A phenylalanine on one strand of the target lies amid a largely hydrophobic patch, where the first and third CDR loops of a nanobody (VHH) meet it. The target is an AraC-type arabinose-binding/dimerisation domain-containing protein from a marine metagenome. All structures and binding effects described here are computed, not measured, and may be mistaken.

Target sequence: MFLIDRVKFPFNLTLHKILVSDLDDLHDHPWNYSTLILKGGYWEHTVNGKHWCGPGHFRICKAKDLHRLELSKDKDGKDIPCWSLFFMGKHQHDWGFVKNGEWINNKKYLKEKYD

Starting nanobody: QVQLVESGGGLVQAGGSLRLSCAASGRTSNILFLGWFRQAPGKEREIVGAILGDEDELYYADSVRGRVTISRDYAQNTVYLQMNSLKPEDTAVYYCAALVNSPNSGGDEDRRYLYWGQGTQVTVSS

Modelled complex:
């Protein structure tokens, strides 16, 4: 389940406040995108492992790149929100998750997970 | 290519004011983000504030909200950070940063570049 507050600007620019870590399976996106982290941060999990992305971290990503984001936790075990600028490209295709080596459309994946 | 040069840092007493400048040169068209981060010793870098997009939308971090103002001088291609009511916790190196779309990229994300200045020290004494 994804919970993101967004403020949209012209030029395909959105300010994201990421409130919750991504689900366990890696996913892709329907567009190419880039991100610049302003405050907070996350562990980005990819097929090659995980790495910390903190304030000032800038990344250009392709739509097919698989990842999931894991927020840091405070001393009470609560997710620490991450603010980022999000620059989206043109919509190319639907997005989905990879589970057991199989790509599953987001609607099908989420239905199966929460049915 | 973009070069960013910060100036205006220094020593100031608590409650004082300071204006930082960031002069940008080079290919400065299509700036998507132009703003300031800061980093105190032993702490993670954090956003201070920025001008976003081509309509100059302003963003300020909660820690400085109400105490800082960002403005831009298009003729001199310079962004200013006016800081008032300074506190010892504002002591940090302040960095100017610019995210620039490359000319003729057509919005292609592969042609966006983030540039950083060298930083300017701000020290707020008790």

Numbering is sequential along each chain, with no antibody scheme applied, and all mutations are in the binder. That phenylalanine is target Phe87, which shares the site with Phe9, Leu36, Leu38, Phe58 and Leu85.

The first variant combines G53W and E55M in CDR2, where Gly53 has no stable target contact and Glu55 grazes target Pro10. The predicted effect on binding is unfavorable. No reliable pose emerges, so the cause is uncertain, although the loop may lack room for tryptophan in place of glycine.

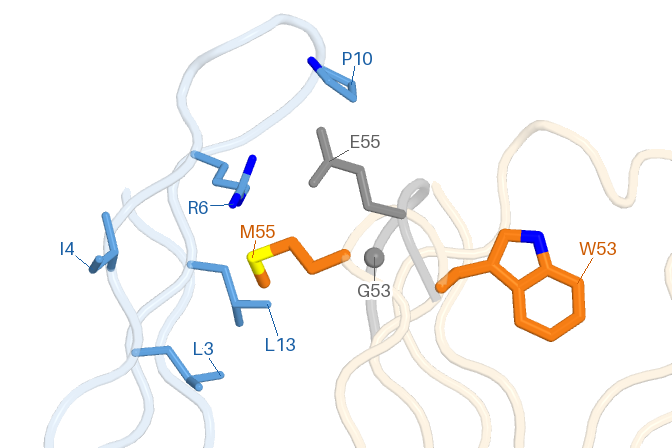
E55M and G53W near target Pro10 and Leu13, with old side chains in gray, new ones in orange and target residues in blue. Dashes in these pictures mark polar contacts in a single prediction; the discussion ignores those that don't recur across predictions.

G53A is next paired with R112Y in CDR3. Gly53 makes no consistent contact, while Arg112 hydrogen-bonds to target Ser34 and lies against Phe87. The variant's predicted affinity decreases. Its placement is uncertain, and either a restricted CDR2 backbone or a poorly fitting tyrosine ring could be responsible.

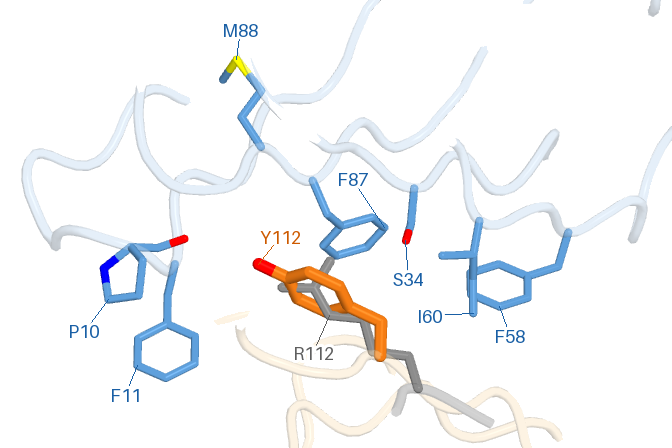
R112Y beside target Ser34, Phe58 and Phe87.

Another variant carries F33R, D54S and L114F. Phe33 in CDR1 rests on target Leu36, Leu38 and Leu85, Asp54 has no stable partner, and Leu114 in CDR3 meets target Phe58. Relative to the starting design, the combination seems to disfavor the modelled complex. No pose is well defined. Placing a charged arginine among leucines is a plausible cost, though it is not tested alone.

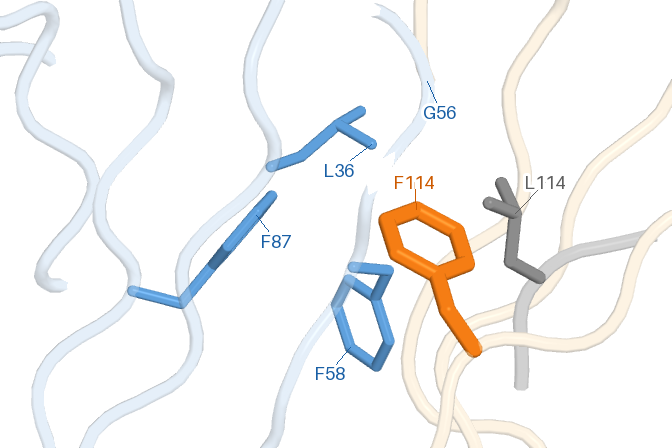
L114F near target Leu36, Phe58 and Phe87.

E57K reverses the charge of a CDR2 residue that lies against target Phe9. Predicted binding improves, and this becomes the best design so far. Lys57 keeps the same contact, so no new partner explains the gain. Lysine's longer aliphatic stem may suit the ring, or it may ease repulsion within an acidic loop.

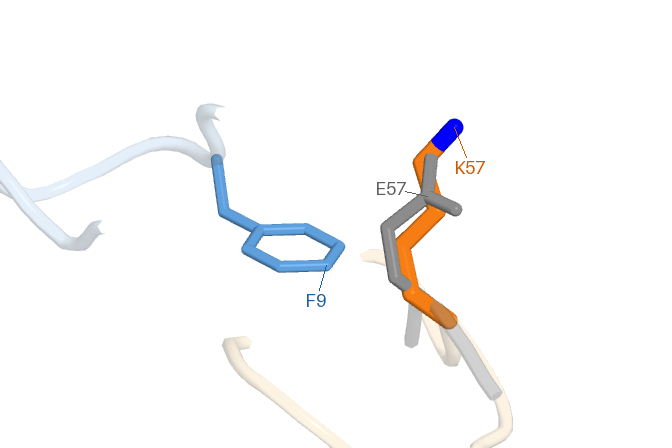
E57K beside target Phe9.

L32R, L52M, E55D and L114Y are introduced together. Binder Leu32 touches target Phe87, Leu52 touches Phe9 and Leu85, Glu55 touches Pro10, and Leu114 touches Phe58. The model suggests that affinity ends up far lower than before, and it yields no dependable pose. Replacing several leucines that face aromatic rings probably disrupts packing, but the individual effects cannot be separated.

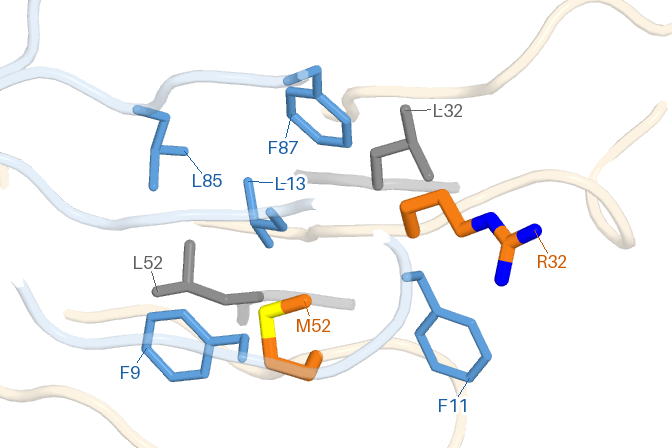
L52M and L32R near target Phe9, Leu85 and Phe87.

N104S shortens a CDR3 side chain that has no lasting contact with the target. The predicted effect is neutral, and the mutation is not kept. Ser104 likewise finds no partner, consistent with a position outside the interface.

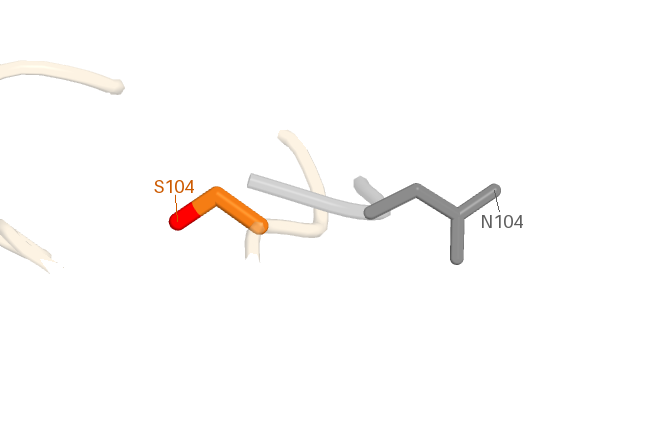
N104S, with no target residue close enough to be drawn.

F33M is combined with R112Y. Phe33 covers the target's leucine cluster, and Arg112 now touches target Phe58 as well as Ser34 and Phe87. Predicted affinity decreases sharply, and the binder cannot be placed with confidence. Methionine is hydrophobic but lacks a broad, rigid face, while tyrosine may fit poorly where the flexible arginine lay.

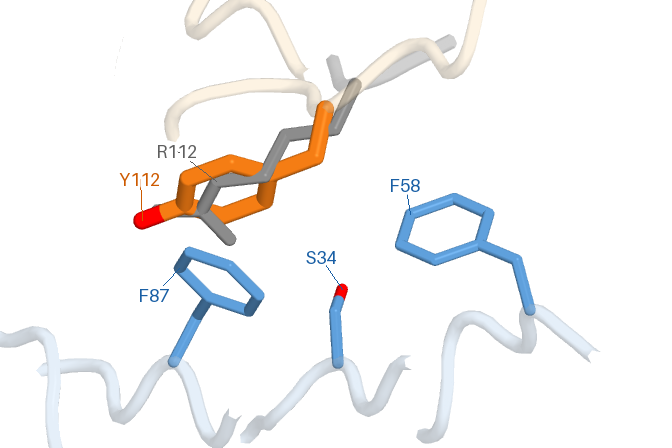
R112Y among target Ser34, Phe58 and Phe87.

The next variant brings together L32F, G53A, L99I and R112F. Leu32 meets target Phe87, Gly53 has no regular partner, Leu99 in CDR3 lies on target Phe58 and Phe87, and Arg112 contacts both rings and Ser34. Against the best design so far, the set is predicted to strongly disfavor complex formation. No reliable pose results. Added rings and altered branching may crowd the space around target Phe87.

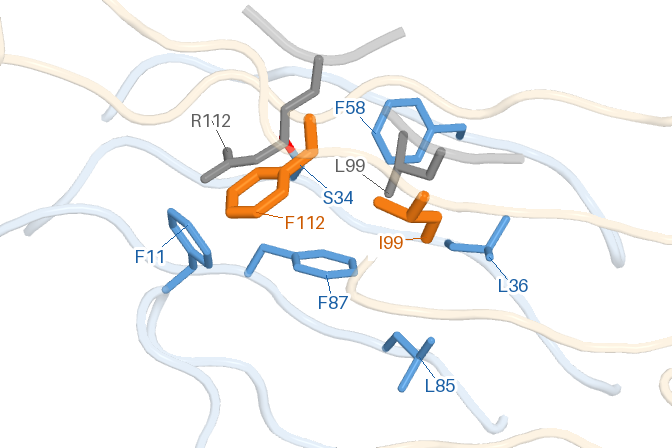
R112F and L99I near target Leu36, Phe58 and Phe87.

D54G and D108N each remove a negative charge. Asp54 in CDR2 currently rests against target Phe11, and Asp108 in CDR3 has no stable contact. Binding is predicted to improve, and both mutations are carried forward. Neither new residue engages the target steadily. Elsewhere, binder Asp62 gains a salt bridge to target Lys39 and Leu114 reaches target Leu36. Binder Ile47 loses its backbone hydrogen bond to target Leu38, Arg112 loses its bond to Ser34, and Tyr59 loosens from Leu15. These mixed shifts do not clearly explain the gain.

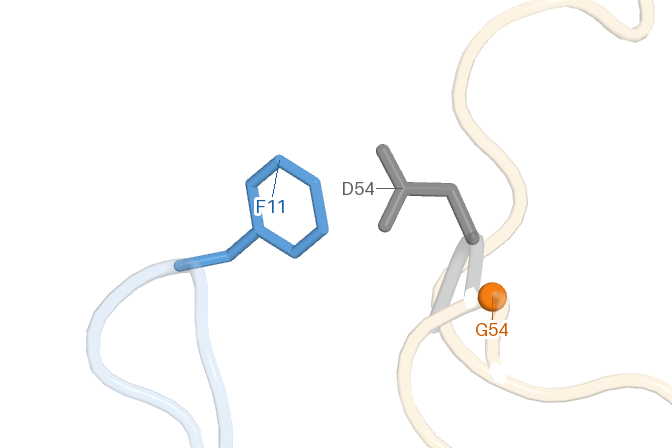
D54G beside target Phe11.

F33L alone exchanges the ring that spans target Leu36, Leu38 and Leu85 for a smaller aliphatic group. The model suggests much lower affinity than before, with no well-defined pose. Because the mutation is isolated, it shows that hydrophobicity alone does not suffice here. The size and flat shape of phenylalanine probably matter.

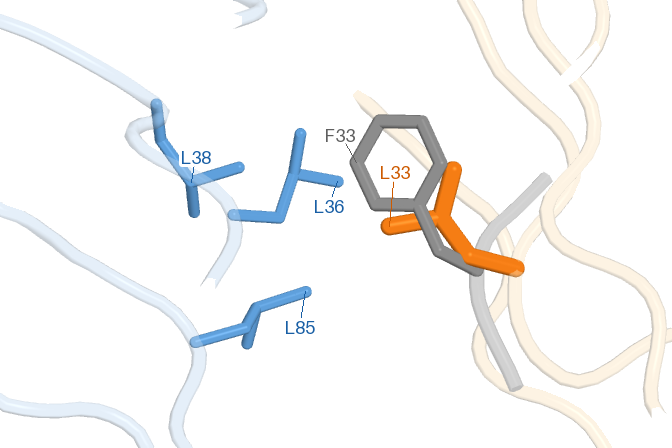
F33L facing target Leu36, Leu38 and Leu85.

L99T alters the side chain lying against target Phe58 and Phe87. The predicted effect is strongly unfavorable, and the pose becomes uncertain. Threonine is shorter, branches next to the backbone and carries a hydroxyl, so it probably cannot fill this nonpolar space as leucine does.

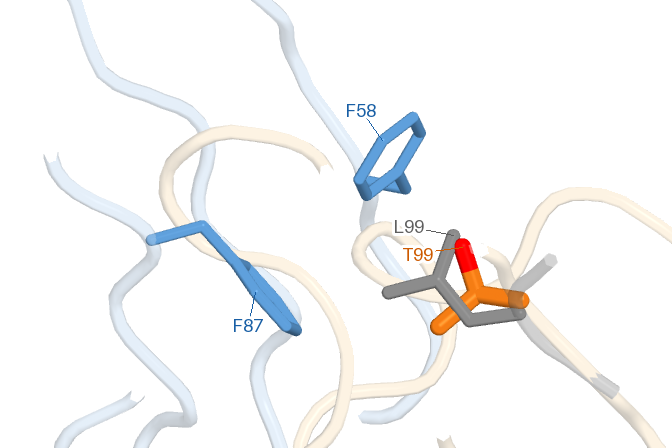
L99T near target Phe58 and Phe87, with the variant laid onto the earlier design's pose.

F33T, Y59H and L99A follow as one variant. Phe33 sits on the target leucines, Tyr59 in CDR2 only brushes target Leu15, Lys39 and Trp83, and Leu99 meets target Phe58 and Phe87. Predicted affinity decreases greatly, and no placement is convincing. Lost hydrophobic bulk at positions 33 and 99 is the likely cause, in line with the single mutations there.

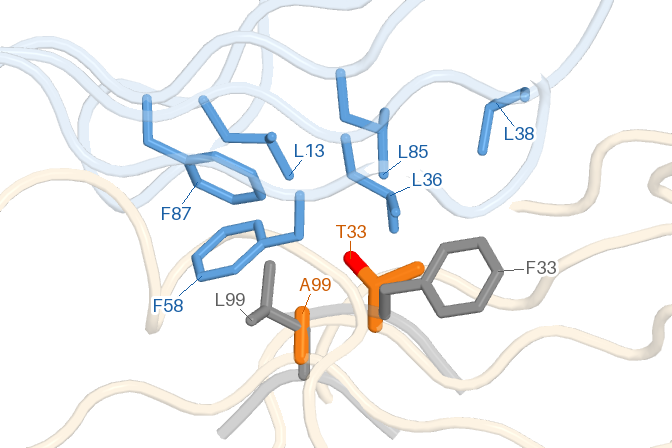
F33T and L99A near target Leu36, Leu38, Phe58 and Phe87, with the variant laid onto the earlier design's pose.

D56G, Y59F, D110G and R112L span CDR2 and CDR3. Neither aspartate has a stable partner at this stage, Tyr59 is only loosely engaged, and Arg112 lies on target Phe87. The combination seems to favor the modelled complex and becomes the best design so far. Phe59 settles against target Leu15, Leu38 and Trp83, and Leu112 contacts target Phe58 as well as Phe87, while the glycines make no consistent contact. Binder Glu44 also gains packing with target Trp52, and Leu52 with Leu15. Removing a hydroxyl and a charge from nonpolar surroundings plausibly helps, although no mutation can be credited alone.

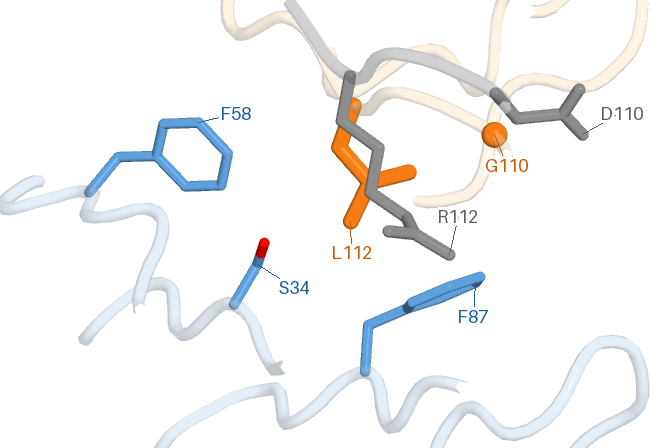
R112L and D110G near target Ser34, Phe58 and Phe87.

N101P, R111Y and Y113D all fall in CDR3. Asn101 skims target Phe87, and Arg111 and Tyr113 have no lasting contacts. Predicted binding improves, and all three are retained. Tyr111 hydrogen-bonds to target Asn32 and packs against it and Ile60, whereas Pro101 and Asp113 have no steady partner. Binder Asn108 and Glu109 gain backbone hydrogen bonds to target Lys90 and Asn32, respectively, and Leu99 takes over from Leu114 in touching target Leu36. The loop appears to seat better, perhaps because tyrosine suits this partly polar edge and proline limits flexibility.

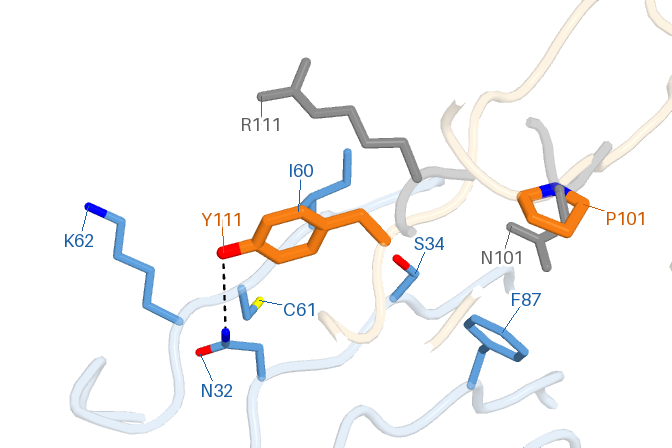
R111Y and N101P near target Asn32, Ile60 and Phe87.

F33V is tried with N108V, E109D and G110D. Phe33 covers the target leucines, Asn108 pairs with the backbone of target Lys90, Glu109 hydrogen-bonds to target Asn32, and Gly110 now bonds through its backbone to target Ser34. The model suggests that affinity falls far below that of the best design so far. Val33 reaches only target Leu85, Val108 scarcely meets Lys90, Asp109 loses its partner, and Asp110 engages Asn32 instead of Ser34. Binder Leu32 leaves target Phe87 and Leu112 leaves Ser34 and Phe58, although Leu114 regains Leu36. Both thinner packing and a disturbed hydrogen-bond network probably contribute.

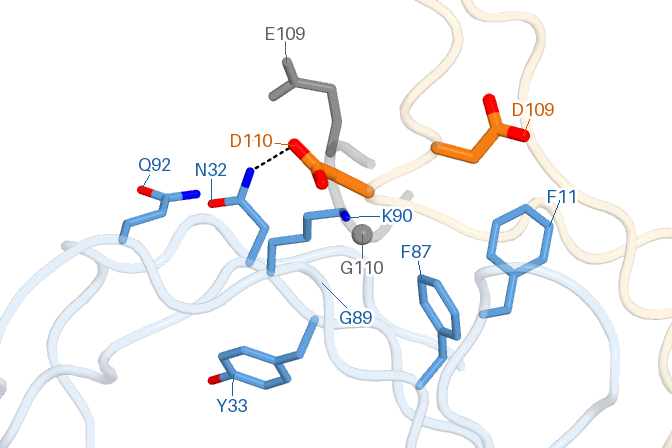
G110D and E109D near target Asn32, Tyr33 and Lys90.

The best design overall carries D54G, D56G, E57K, Y59F, N101P, D108N, D110G, R111Y, R112L and Y113D. It is predicted to bind far better than the starting nanobody, with a confidently modelled interface.

Final nanobody: QVQLVESGGGLVQAGGSLRLSCAASGRTSNILFLGWFRQAPGKEREIVGAILGGEGKLFYADSVRGRVTISRDYAQNTVYLQMNSLKPEDTAVYYCAALVPSPNSGGNEGYLDLYWGQGTQVTVSS

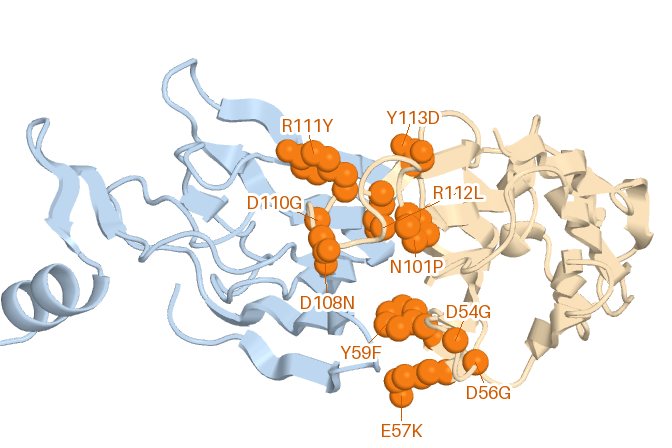
The final complex, with the target in pale blue, the binder in pale orange and side chains that differ from the start as orange spheres.

The predictions favor a binder that covers the target's hydrophobic strands with closely fitting side chains. The clearest preferences are phenylalanine at position 33, over target Leu36, Leu38 and Leu85, and leucine at 99, beside target Phe58. Leucines at 32, 52, 112 and 114 extend this surface across target Phe87, Phe9 and Phe58, and Phe59 meets target Leu15 and Trp83. Lysine is preferred to glutamate at 57. At the polar edge, the favored CDR3 offers Tyr111 and Glu109 to target Asn32 and backbone hydrogen bonds from Gly110 and Asn108 to target Ser34 and Lys90. In the framework, Phe37 and Ile47 meet target Leu38, while Glu44 and Asp62 pair with target Trp52 and Lys39.

The predictions argue against smaller or polar side chains at 33 and 99. Aromatic residues at 112 and replacements of Gly53 also appear only in variants with weaker predicted binding, but always alongside other mutations, so those cautions are less certain.